Client: The target is a cysteine methyltransferase from the Parcubacteria group, possibly just one domain of it.

Target sequence: MRDLFKEKVFQYVTSIPKGKVTSYGDIARAVGRPGAARAVGSILKRNPRPFDPSGSNRKAIPCHRVVRADRLIGGYNGPVGTKENLLKKEGVKIINGRVDTEHILNK

Starting binder: DEELLLLLEALWYSAEDLKEEMSKNFSDSEEGKKFLEMLKYLLAMLDKLEKGKISFSEFNRMMKKELGVDFSDPKEIEKFMDYMDKFWDQNQ

The predicted pose of the binder on its target:
Amino acid sequence: MRDLFKEKVFQYVTSIPKGKVTSYGDIARAVGRPGAARAVGSILKRNPRPFDPSGSNRKAIPCHRVVRADRLIGGYNGPVGTKENLLKKEGVKIINGRVDTEHILNK
Amino acid sequence: DEELLLLLEALWYSAEDLKEEMSKNFSDSEEGKKFLEMLKYLLAMLDKLEKGKISFSEFNRMMKKELGVDFSDPKEIEKFMDYMDKFWDQNQ
Repeated sequence: MRDLFKEKVFQYVTSIPKGKVTSYGDIARAVGRPGAARAVGSILKRNPRPFDPSGSNRKAIPCHRVVRADRLIGGYNGPVGTKENLLKKEGVKIINGRVDTEHILNK
Repeated sequence: DEELLLLLEALWYSAEDLKEEMSKNFSDSEEGKKFLEMLKYLLAMLDKLEKGKISFSEFNRMMKKELGVDFSDPKEIEKFMDYMDKFWDQNQ
């Protein structure tokens, strides 16, 4: 029961290219469940294969590329600053904790 | 029905997140206490359903009786998810 939605979320997040971000709400809409942004956040909080600080694991699920609708970076399951460091390594511009709009996927 | 299963799964993850958040930021209000107990009940029943300890028919009978929500209707599940999010937003 609990694997179908989760798998769709992970598949979508895995497709987000380096240097781009999207929101929890955009993912929910993309997998056919608008209004399920909270569920998406819960799933990504429990991502079994996050990128490490080096950003080298090719099988990792890039949950660090998912931000809030207001582009605030938000939380990450890891040391403070890890999500921001991963995004900066990918060329993502961050100003006052917000991702610059040029990095929004499909924008 | 794949659509219904997706909605039930999304509902389950949303309820778990809200229960966790409510537990960290517990309200002393009577409404907050009732909401948290509702979440605990819902999650316990979903667990029983997943483990095969009750059928969907019995699960839905109890959901209609105790929560007033028909979980065989995708629109009612969506409305309930929206209700849960709005309740949380109003009580922060």

Where does the binder sit?

Consultant: Mainly its first helix lies across the target's N-terminal stretch, Met1 to Lys8, and a positively charged region running from Arg33 to Arg46. Every structure and binding outcome here is computed, not measured.

Client: Binder Asp85, in helix 4, forms a salt bridge with target Arg38. Is D85N affinity-enhancing, affinity-reducing or neutral?

Consultant: Affinity-reducing, by prediction. Asn85 still hydrogen-bonds to Arg38, but the charge pairing goes, as does binder Met81's contact with target Ala36. A neutral amide is probably a poorer partner for arginine. Asp85 stays.

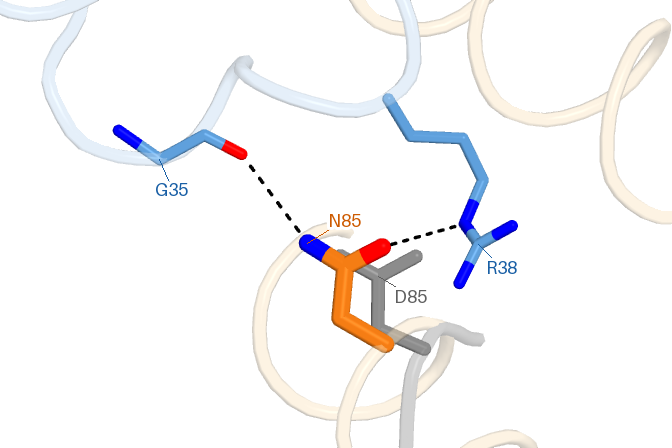
D85N beside target Gly35 and Arg38, with the old side chain gray, the new one orange and target residues blue. Throughout, dashed lines are the polar contacts of just the one model drawn; some don't hold up in repeat predictions, and the text doesn't count them.

Client: In helix 1, Ala10 rests on target Phe5 and Leu18 on target Arg38. Is A10R with L18Q an improvement or a regression?

Consultant: A large predicted regression, with no reliable placement of the binder. Arginine may clash with a positive surface, and glutamine may spoil nonpolar packing, but the pair cannot separate these effects.

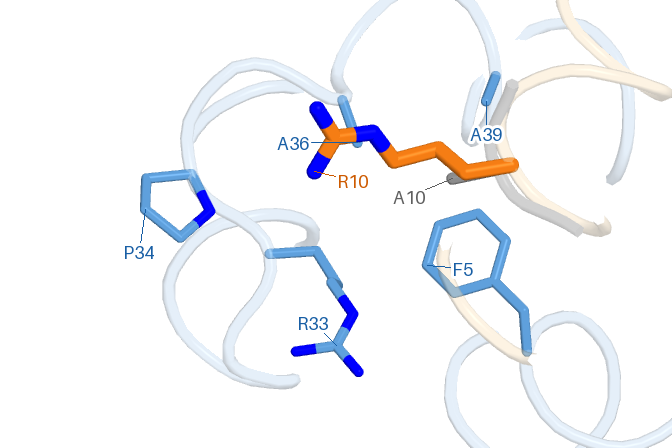
A10R with target Phe5, Arg33, Pro34, Ala36 and Ala39.

Client: Trp12 lies against target Met1 and Arg2. With W12Y and L18I, is binding stronger or weaker?

Consultant: Neither; it is modelled as about equal. Tyr12 keeps only Met1, Ile18 still meets Arg38, and contacts elsewhere come and go. Similar side chains seem tolerated, though neither edit is kept.

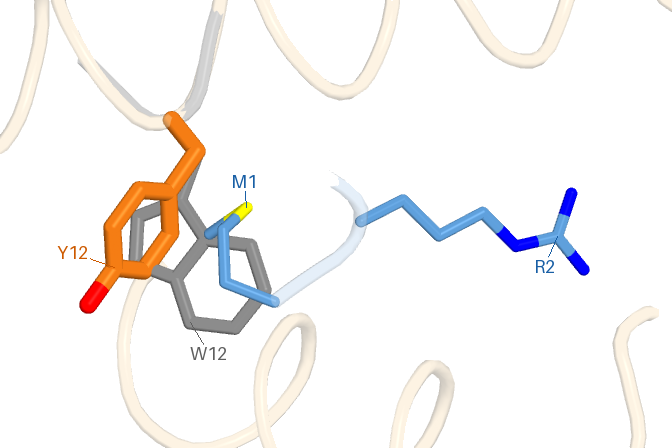
W12Y near target Met1 and Arg2.

Client: Glu78, in helix 4, just grazes target Arg33. Suppose E78K is introduced?

Consultant: Binding would probably weaken, and the predicted placement becomes uncertain. Reversing the charge near an arginine may cause repulsion even where direct contact is slight.

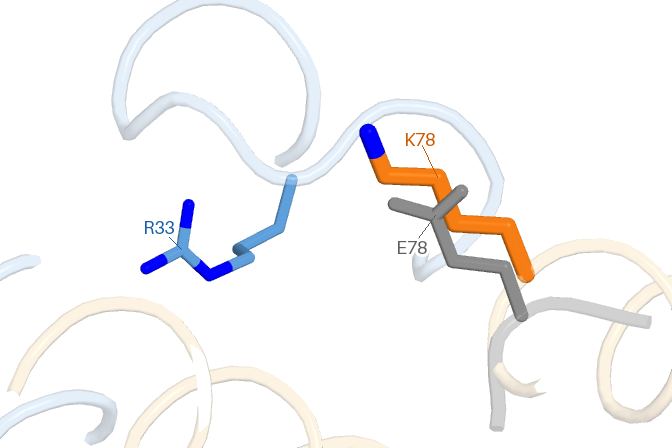
E78K near target Arg33.

Client: How would you classify A10I, changing only the alanine on target Phe5?

Consultant: As affinity-enhancing in the prediction. Ile10 keeps Phe5 and reaches target Arg33 and Ala36. The larger nonpolar group probably fills space that alanine leaves empty, outweighing a few contacts lost elsewhere. This variant becomes the current lead.

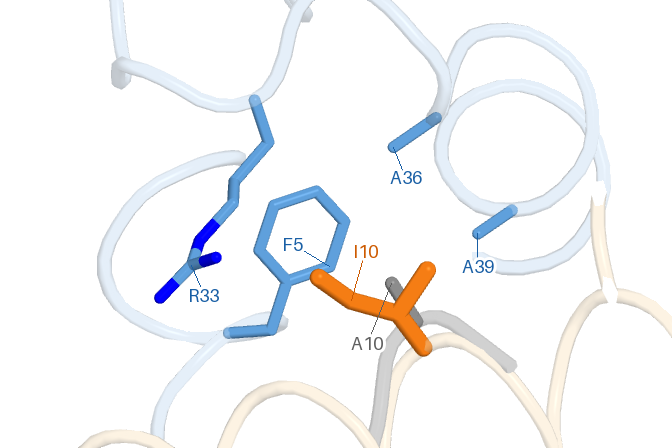
A10I among target Phe5, Arg33, Ala36 and Ala39.

Client: Ser14 brushes target Arg38 and Ala39. Does S14T improve on the current lead or regress?

Consultant: It is predicted to perform on par. Threonine touches the same residues just as lightly, so its extra methyl apparently adds little. Ser14 stays.

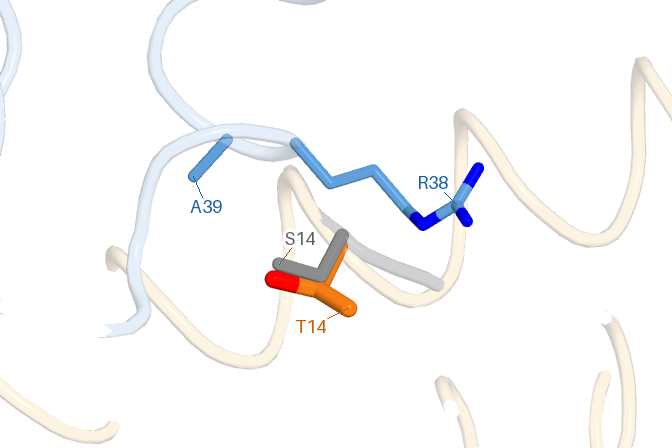
S14T beside target Arg38 and Ala39.

Client: Leu18 leans on target Arg38. Stronger or weaker with L18N?

Consultant: Much weaker, as modelled. Asn18 scarcely reaches Arg38. Leucine probably covers the nonpolar stem of the arginine, which a short polar side chain does poorly. That may also bear on the earlier pair containing L18Q.

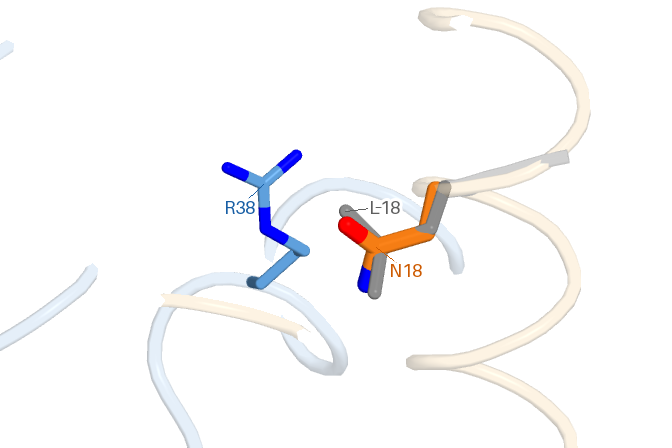
L18N next to target Arg38.

Client: Leu6 sits against target Leu4 and Phe5. What would L6R do to binding?

Consultant: It would likely weaken sharply, and no dependable binding arrangement emerges. A long positive side chain may be unwelcome so near target Lys8 and Arg33.

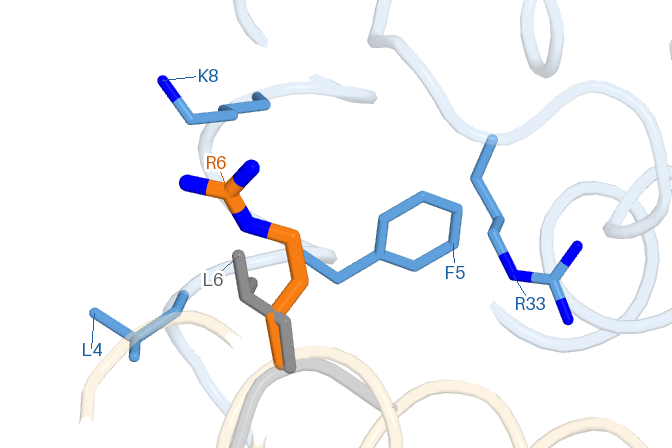
L6R with target Leu4, Phe5, Lys8 and Arg33.

Client: And L6F, at that same leucine: enhancing, reducing or neutral?

Consultant: Predicted to reduce affinity. Phe6 keeps target Leu4 and Phe5 and adds Lys8 and Arg33, so the contacts alone don't explain the decline. The ring may be too bulky to fit comfortably. The current lead stands.

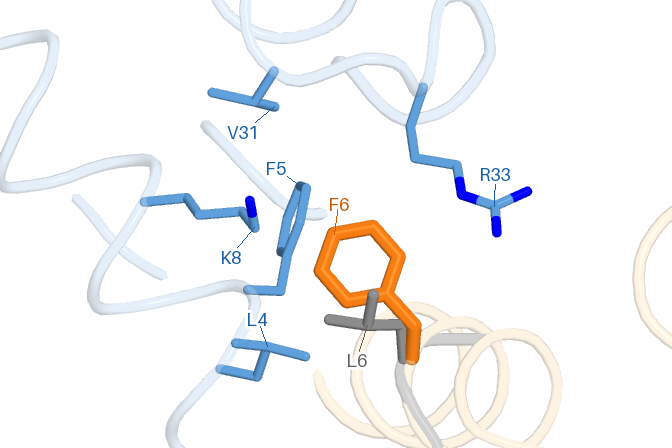
L6F among target Leu4, Phe5, Lys8, Val31 and Arg33.

Client: L6T replaces that leucine too, paired with E50D in helix 2, where Glu50 touches target Met1. Improvement or regression?

Consultant: A predicted improvement, and the pair joins Ile10 in the current lead. Thr6 leaves target Leu4 and Phe5 for Arg33, while Asp50 keeps touching Met1 and hydrogen-bonds to its backbone. A smaller residue at position 6 may ease crowding, or the new bond may help; neither edit can be credited separately.

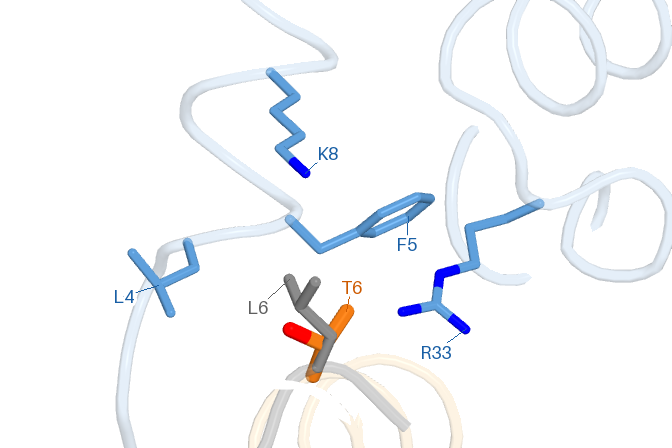
L6T with target Leu4, Phe5, Lys8 and Arg33.

Client: Binder Glu3 now forms a salt bridge with target Arg33, and Leu18 still meets target Arg38. Which word fits E3F with L18F, stronger or weaker?

Consultant: Weaker, by a wide computed margin. Each ring lies against the corresponding arginine, but the salt bridge is gone. That loss is a plausible cause, though bulk at position 18 could contribute.

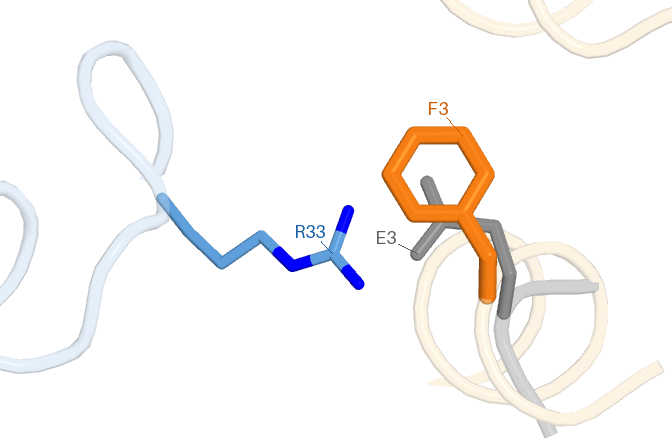
E3F beside target Arg33.

Client: Leu5 contacts target Arg2. Suppose it changes, as L5Y?

Consultant: Probably little change in predicted binding. Tyr5 only skims target Met1, which binder Leu8 now also touches. This position seems peripheral, and Leu5 stays.

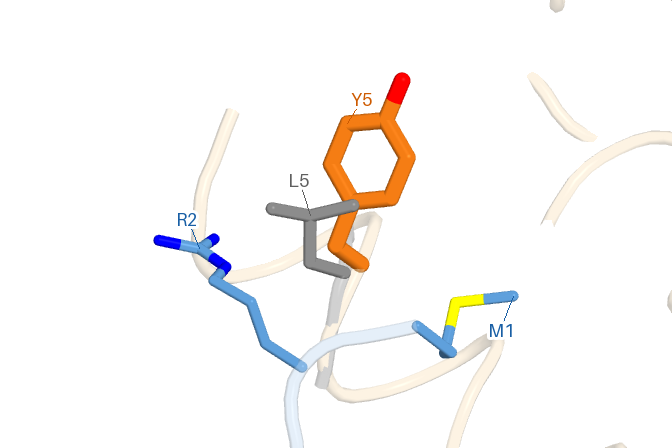
L5Y near target Met1 and Arg2.

Client: Glu16 makes a salt bridge with target Arg46. How do you classify E16L?

Consultant: Affinity-enhancing, according to the prediction, so it enters the current lead. Leu16 lies along Arg46, probably on its nonpolar stem. Binder Glu20 also pairs with that arginine, which may make a second acid dispensable.

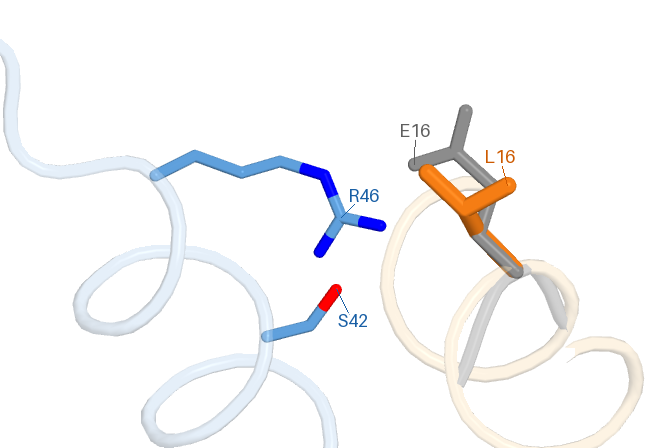
E16L with target Ser42 and Arg46.

Client: Ser14 still brushes target Arg38 and Ala39, while Met81 in helix 4 has no consistent target contact. Is S14A with M81H an improvement or a regression?

Consultant: Neither; the modelled binding is on par. Ala14 settles against Arg38, and His81 grazes target Gly35 and Ala36. These contacts seem too minor to matter, and the pair is set aside.

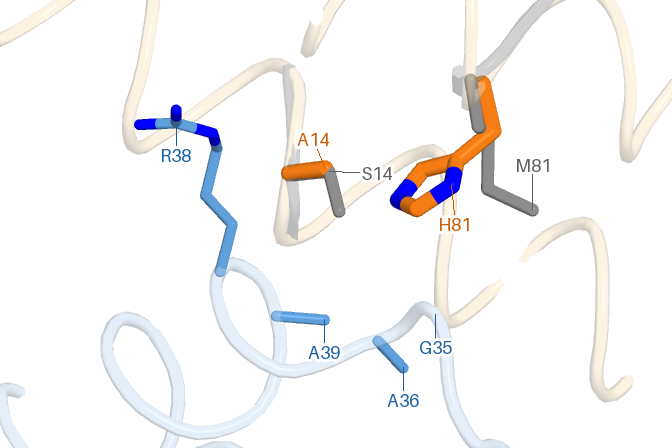
S14A and M81H with target Gly35, Ala36, Arg38 and Ala39.

Client: Glu9 touches target Arg2, Asp3 and Phe5 and hydrogen-bonds to the backbone of Leu4, Phe5 and Lys6, with its charge close to Asp3's. Stronger or weaker with E9L?

Consultant: Far weaker, by prediction. Leu9 retains only Asp3. The carboxylate probably caps the start of the target's helix by accepting bonds from exposed backbone NH groups. Leucine cannot, and removing the like charge evidently fails to compensate.

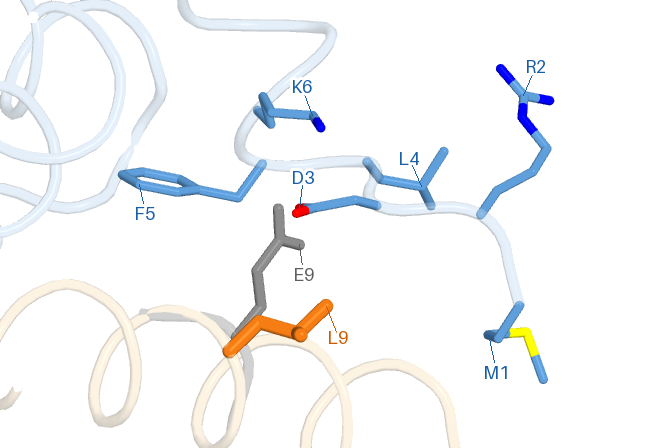
E9L beside target Met1 through Lys6.

Client: What would happen if E3L alone replaced the glutamate paired with target Arg33?

Consultant: Binding is expected to weaken greatly. Leu3 hardly meets Arg33. Together with the earlier E3F variant, this suggests the position needs its negative charge, with nonpolar packing a poor substitute.

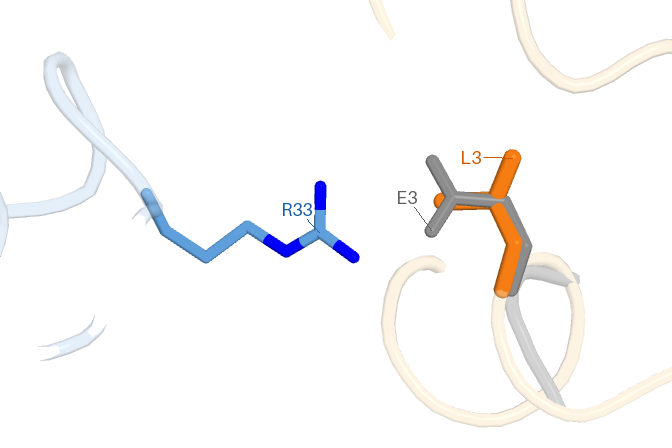
E3L next to target Arg33.

Client: Glu9 bonds to that target backbone, and Ile10 contacts target Phe5, Arg33 and Ala36. How would you class E9D with I10V?

Consultant: Affinity-reducing, as computed. Asp9 touches only target Met1, losing the backbone bonds, and Val10 loses Arg33. Binder Glu3 also trades its salt bridge for a backbone hydrogen bond. Both replacements may be too short, though their shares cannot be separated.

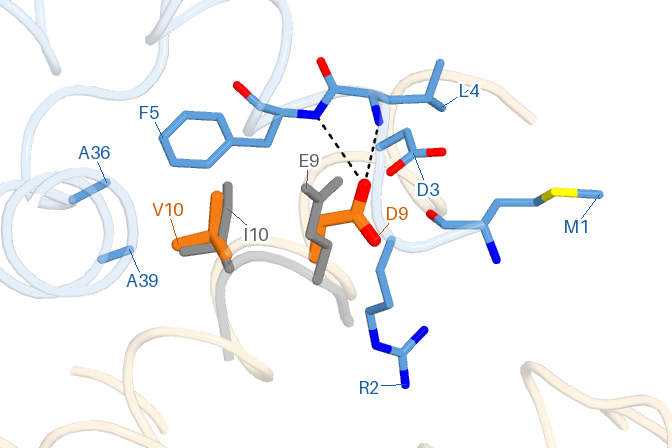
E9D and I10V with target Met1 through Phe5, Ala36 and Ala39.

Client: Trp88, in helix 4, makes glancing contact with target Arg38. Is W88Y a step forward or back?

Consultant: Neither, in the prediction. Tyr88 is equally marginal, and a new salt bridge from binder Asp89 to Arg38 brings no clear gain, perhaps because that arginine already has acidic partners. Trp88 stays.

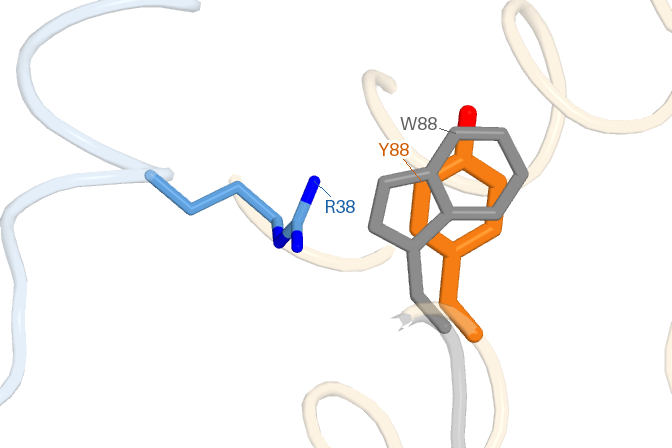
W88Y near target Arg38.

Client: What about S14A by itself, at the serine brushing target Arg38 and Ala39: stronger or weaker?

Consultant: About equal in predicted binding. Ala14 again rests on Arg38. Serine, threonine and alanine all seem acceptable here, so the current lead is unchanged.

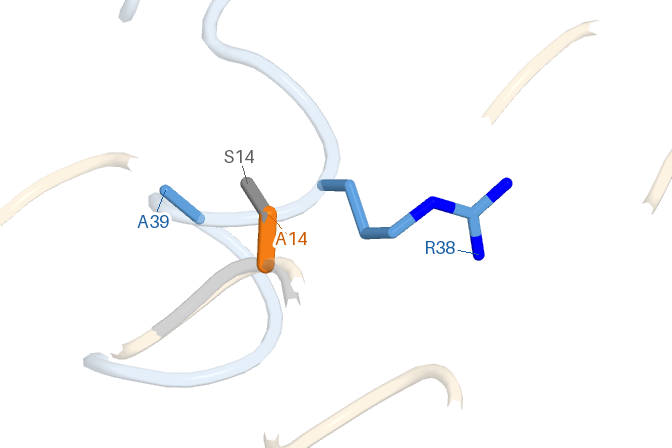
S14A beside target Arg38 and Ala39.

Client: Which design comes out best overall?

Consultant: The one carrying L6T, A10I, E16L and E50D. It is predicted to bind far better than the start, with a confidently modelled interface.

Final binder: DEELLTLLEILWYSALDLKEEMSKNFSDSEEGKKFLEMLKYLLAMLDKLDKGKISFSEFNRMMKKELGVDFSDPKEIEKFMDYMDKFWDQNQ

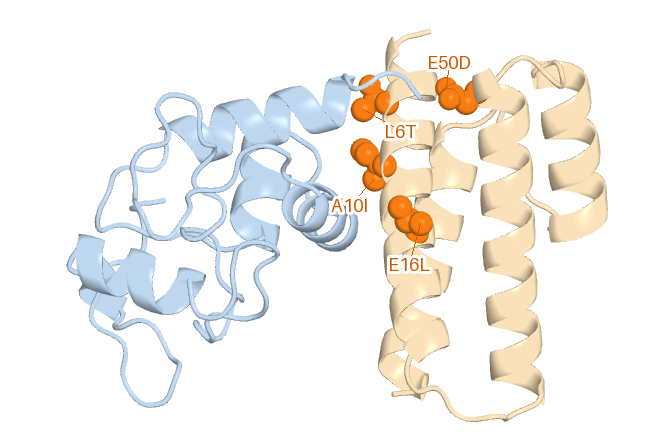
The final complex, with the target pale blue, the binder pale orange and side chains that differ from the start as orange spheres.

Client: So what does this target want from a binder?

Consultant: The predictions favor well-placed acids: Glu9 for the backbone of target Leu4 to Lys6, Glu3 for Arg33, and Asp85 for Arg38. Binder Asp17 and Glu20 add salt bridges across target Arg38, Lys45 and Arg46, and Tyr13 lies on Ala39, Ser42 and Ile43, though no variant tests those three binder positions.

They also favor medium-sized nonpolar side chains: Ile10 against target Phe5, Arg33 and Ala36, Leu16 on Arg46, and leucine or perhaps isoleucine at 18 on Arg38. Thr6 and Asp50 are supported as a pair. Binder positions 5, 12, 14, 81 and 88 appear tolerant of the changes tried.

They argue against removing the charge at binder positions 3, 9 or 85, adding positive charge at 6 or 78, placing a bulky ring at 6, or putting a polar amide at 18.